Q: The target is a DUF402 domain-containing protein from a Chloroflexota bacterium.

Target sequence: MSAPTGRLVEVKRKLDGTEQRFDLEPWLVTEELVVGRWLAGPDSAYGLAAGSYSWGVWRPRLPMGVYRLHAPDGELLLYRLDVIEDVEVRMGEVRYRDLLLDARFLPGPSPGDYTLRFEDEDEVEAAAAAGRLSPSQRWRIEWVRGVLAERPSEVRAWADRAIAEAVAAASA

Starting nanobody, numbered sequentially: EVQLVESGGGVVQPGGSLRLSCVASRIDLSILVIAWYRQTPGNQRDWLATITRRGSTSYADSVKGRFTVSRDNAKNTVYLQMNSLRPEDTALYYCRDLAGNYWGQGTLVTVSS

All structures and binding effects here are predicted by computation, not measured in a laboratory.

What does S58L/G100Y do to the nanobody?

A: It is predicted to impair binding. In CDR2, S58 rests against target A49, while G100 in CDR3 grazes target R104, R117 and E119. The variant has no reliable pose. Either larger side chain could crowd the interface, so the starting design remains the current lead.

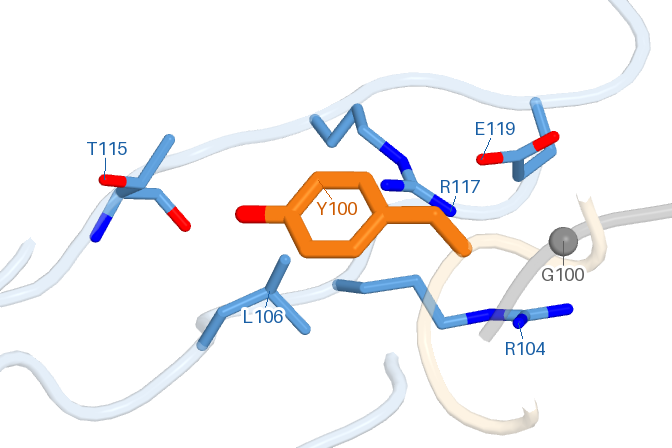
G100Y, overlaid on the earlier pose near target R104, R117 and E119, with the old side chain gray, the new one orange and target residues blue. Each close-up shows one of several predicted models, with close polar atoms joined by dashes; the text goes by what most predictions agree on, which may be fewer bonds.

Q: What about I31T in CDR1?

A: The predicted effect is negative. I31 packs against target T115, and the threonine variant cannot be placed with confidence. A smaller, more polar residue may give up useful nonpolar contact.

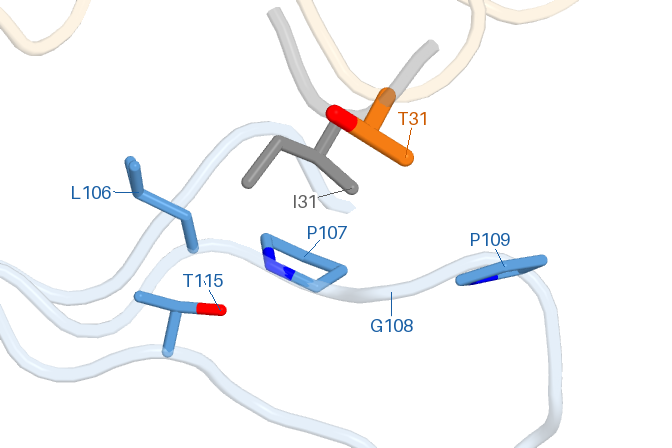
I31T near target P107, G108, P109 and T115.

Q: And S56R in CDR2?

A: It scores below the current lead. S56 hydrogen-bonds to target D73. Arginine might seem a natural partner for that acid, but no dependable pose emerges, perhaps because it is too long for the site.

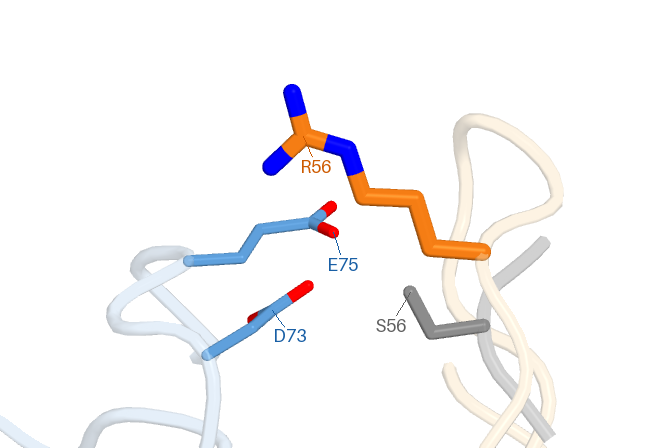
S56R beside target D73 and E75.

Q: How does S58A/A99F fare?

A: Predicted binding is greatly improved, making this the current lead. A58 keeps serine's contact with target A49. A99 packed on target R104 and made backbone hydrogen bonds to R104 and R117. F99 retains the bond to R104 and reaches target L48, L69, L77 and L78, the patch previously occupied by binder L98. Elsewhere, binder I31 gains contact with target P109, and binder R53 a backbone bond to target E75. An aromatic ring among leucines is a plausible source of the gain, but neither mutation is tested alone.

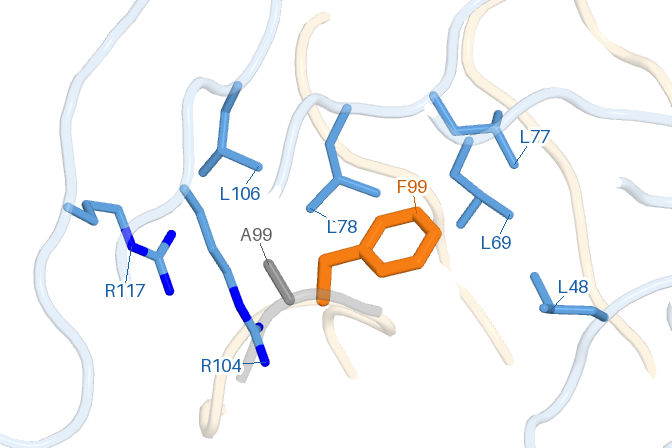
A99F with target L48, L69, L77, L78 and R104.

Q: With that pair carried forward, what does F99W/G100W do?

A: It is expected to hurt badly. F99 sits in the target's leucine patch, with G100 just brushing target R104 and R117. The variant yields no trustworthy pose. Two tryptophans may be more than the site can hold, though either could be responsible.

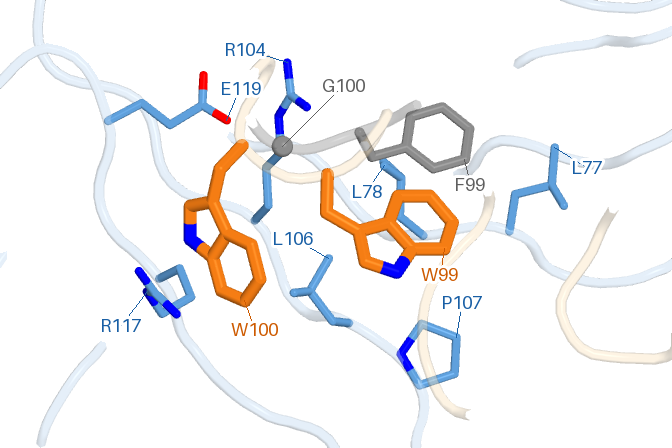
F99W/G100W near target L77, L78, R104 and R117.

Q: What happens with L98I in CDR3?

A: Predicted binding is reduced. L98 now only skims target Y46, G47 and L48, and isoleucine skims Y46, G47 and R104. Such faint contacts explain little. Branching nearer the backbone might disturb the loop that presents F99.

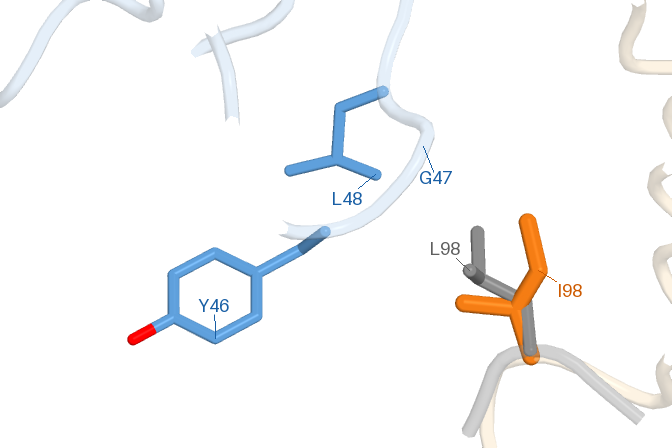
L98I near target Y46, G47 and L48.

Q: What about R53W/F99P?

A: The predicted effect is strongly negative. R53, in CDR2, hydrogen-bonds to target E75 and the backbone of L77, and packs on P107. Tryptophan lacks its charge and flexibility, while proline at 99 removes both the aromatic ring and the backbone NH. With no credible pose and two mutations, the blame cannot be divided.

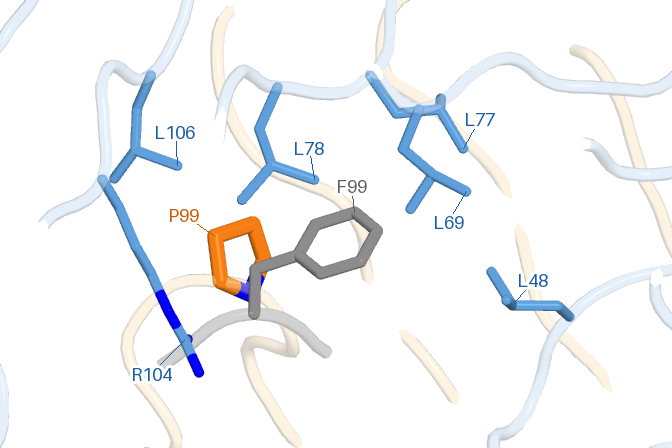
F99P, overlaid on the earlier pose, with target L69, L77, L78 and R104.

Q: How does S56T compare?

A: It is predicted to improve binding and joins S58A/A99F in the current lead. Serine's hydrogen bond to target D73 disappears, and threonine only lightly touches target A49, P72, D73 and E75. These contacts do not account for the gain, although the added methyl group could steady CDR2.

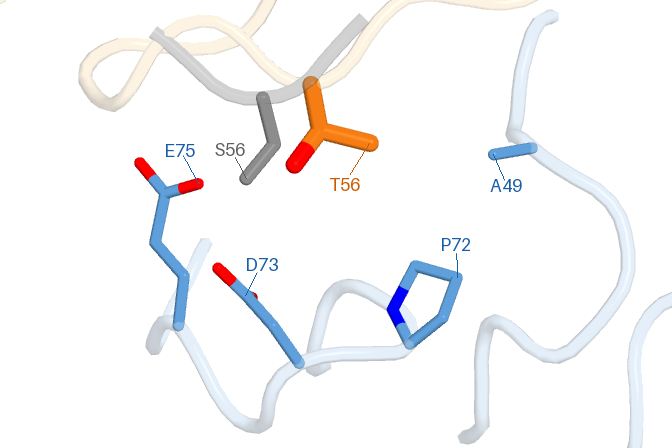
T56 replacing serine near target A49, P72, D73 and E75.

Q: And G100A?

A: Predicted binding is essentially unchanged, so glycine stays. G100 grazes target R104 and R117, and alanine grazes only R117. A methyl group seems to fit here without adding anything useful.

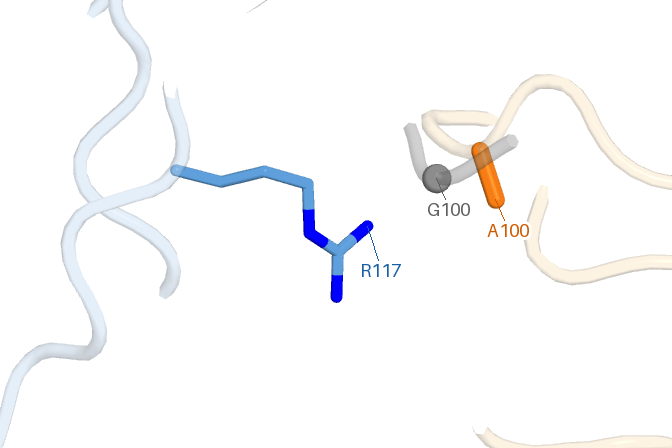
G100A beside target R117.

Q: What does L98I do now that T56 is present?

A: Again it scores below the current lead. Leucine's faint contacts with target Y46, G47 and L48 become faint contacts with Y46 and R104. The binder's G100 backbone and Y102 gain hydrogen bonds to target R117, while its N101 loses one to target E119. This suggests that position 98 influences how the rest of CDR3 lies.

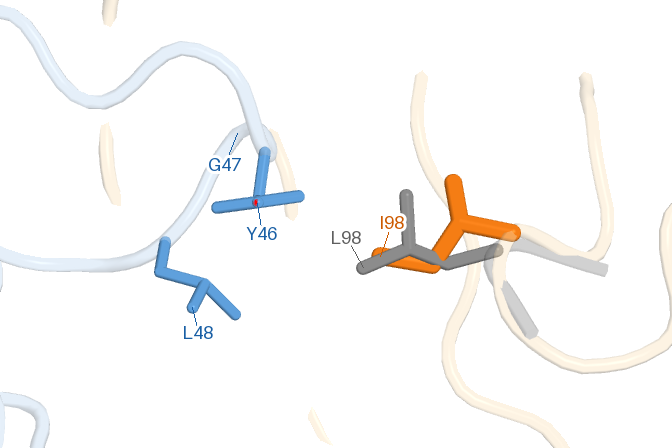
L98I with target Y46, G47 and L48.

Q: What is the effect of R54S in CDR2?

A: It is expected to hurt. R54 packs against target E75 and bonds to it through the binder backbone. Serine keeps both interactions and adds hydrogen bonds to target D73 and E75. Those apparently do not compensate for losing a long, positive side chain beside two acids.

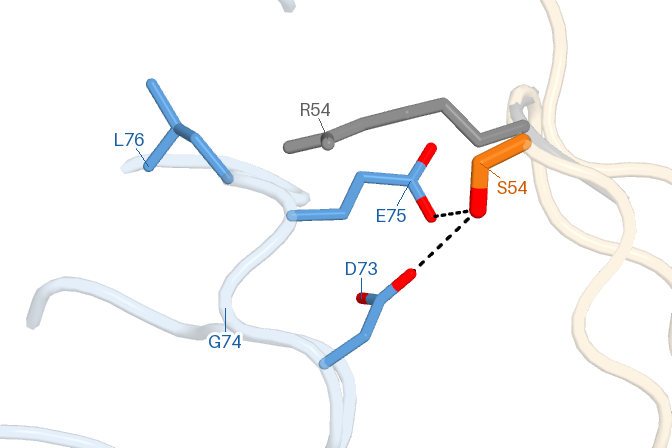
R54S beside target D73 and E75.

Q: How about F99R?

A: It scores far below the current lead. F99 packs on target L69, L77 and L78, and the arginine variant has no convincing pose. A positive charge probably suits neither those leucines nor the neighboring target R104. This single mutation supports the importance of phenylalanine here.

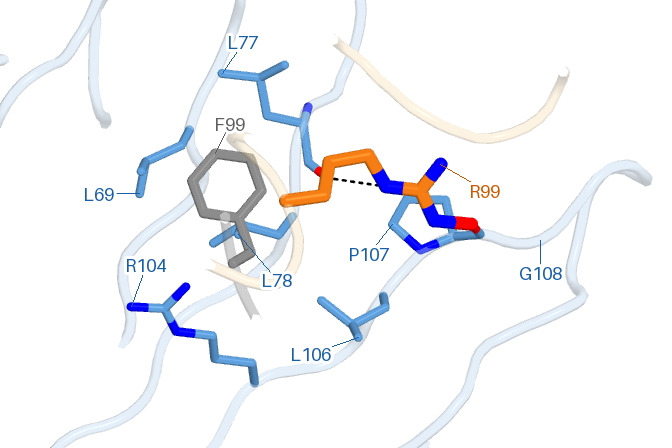
F99R among target L69, L77, L78 and R104.

Q: And R53L?

A: Predicted binding is sharply reduced. R53 bonds to target E75 through its own backbone, reaches the backbone of target L76 and L77, and lies against P107. The variant's placement is uncertain. Leucine could offer packing, but its side chain cannot donate hydrogen bonds, which may be what this site needs.

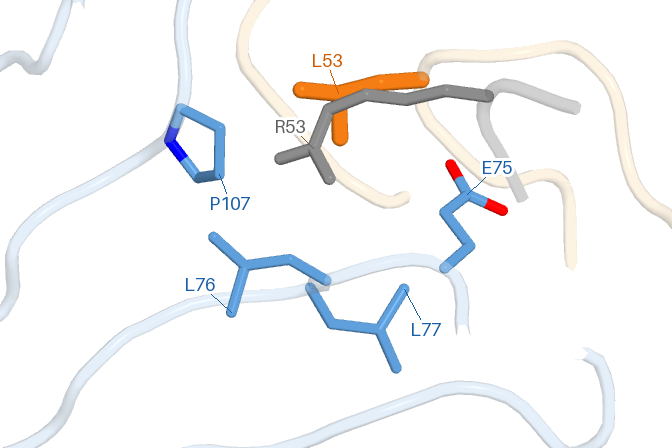
R53L near target E75, L76, L77 and P107.

Q: What does T52S/A58R do in CDR2?

A: It is predicted to impair binding severely. T52 hydrogen-bonds to target E75 and packs on L77, while A58 meets target A49. Serine drops a methyl group and arginine adds considerable bulk, and no reliable pose results. Both variants with a large residue at 58 score lower, but each carries another mutation, so crowding is only a possibility.

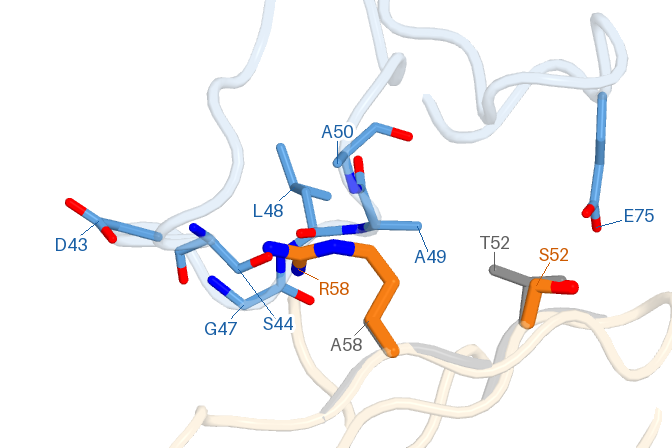
T52S/A58R, overlaid on the earlier pose, near target G47, A49 and E75.

Q: What about R53H/T57D?

A: The predicted effect is heavily negative, and the pose is unresolved. Histidine may be too short to reproduce R53's bonds to the backbone of target L76 and L77. T57, in CDR2, only brushes target A49, but aspartate adds negative charge to a loop facing target acids. Either mutation could contribute.

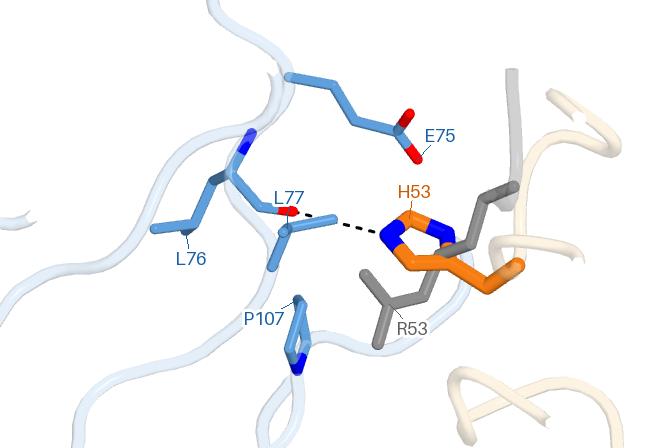
R53H near target E75, L76, L77 and P107.

Q: And R54E?

A: Predicted binding is reduced. Glutamate preserves the packing and backbone bond with target E75, but puts a negative charge beside D73 and E75. A like-charge encounter between binder D61 and target D43 disappears, yet the net effect is still unfavorable. Together with R54S, this suggests a preference for positive charge at 54.

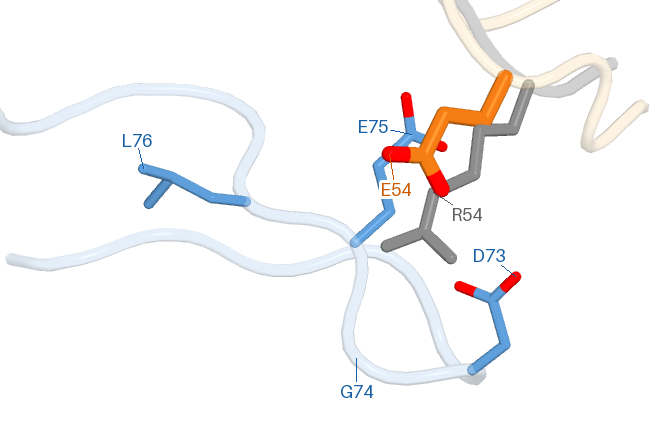
R54E beside target D73 and E75.

Q: Which design is best overall?

A: The nanobody carrying S56T/S58A/A99F, from steps 4 and 8. Its predicted binding is far better than that of the starting design, with moderate confidence in the modelled interface.

Final sequence: EVQLVESGGGVVQPGGSLRLSCVASRIDLSILVIAWYRQTPGNQRDWLATITRRGTTAYADSVKGRFTVSRDNAKNTVYLQMNSLRPEDTALYYCRDLFGNYWGQGTLVTVSS

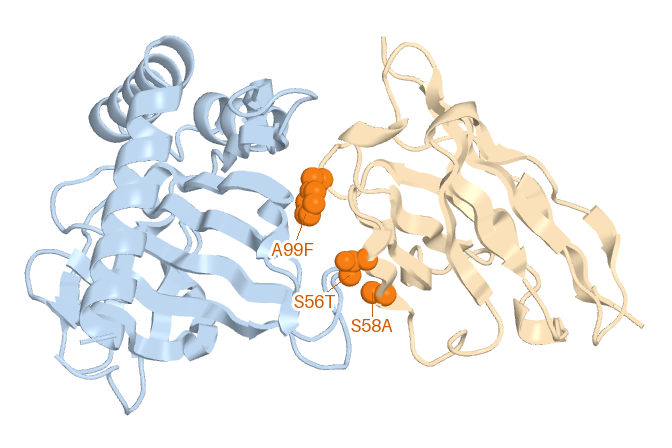
The final complex, with the target pale blue, the binder pale orange and the side chains at 56, 58 and 99 as orange spheres.

Q: What does this target want from a binder?

A: The predictions favor phenylalanine at binder position 99, packed on target L69, L77 and L78, with a backbone bond to R104. They also favor a CDR2 that hydrogen-bonds along target E75 to L77: threonine at 52, arginine at 53 to reach the target backbone, and arginine at 54 beside the acids.

Around that core, the predictions favor isoleucine at 31, finally lying against target G108 and P109, leucine at 98, and compact residues at 56 (threonine), 58 (alanine) and 100 (glycine or alanine). Binder W47 and T50 contact target G47 and binder N101 bonds to target E119, though none of the three is varied.

The predictions argue against a charge in the leucine patch, replacing either CDR2 arginine, isoleucine at 98 and arginine at 56. Bulk at 58 or 100 also looks risky, on evidence from paired mutations only. Extra hydrogen bonds alone do not guarantee better predicted binding.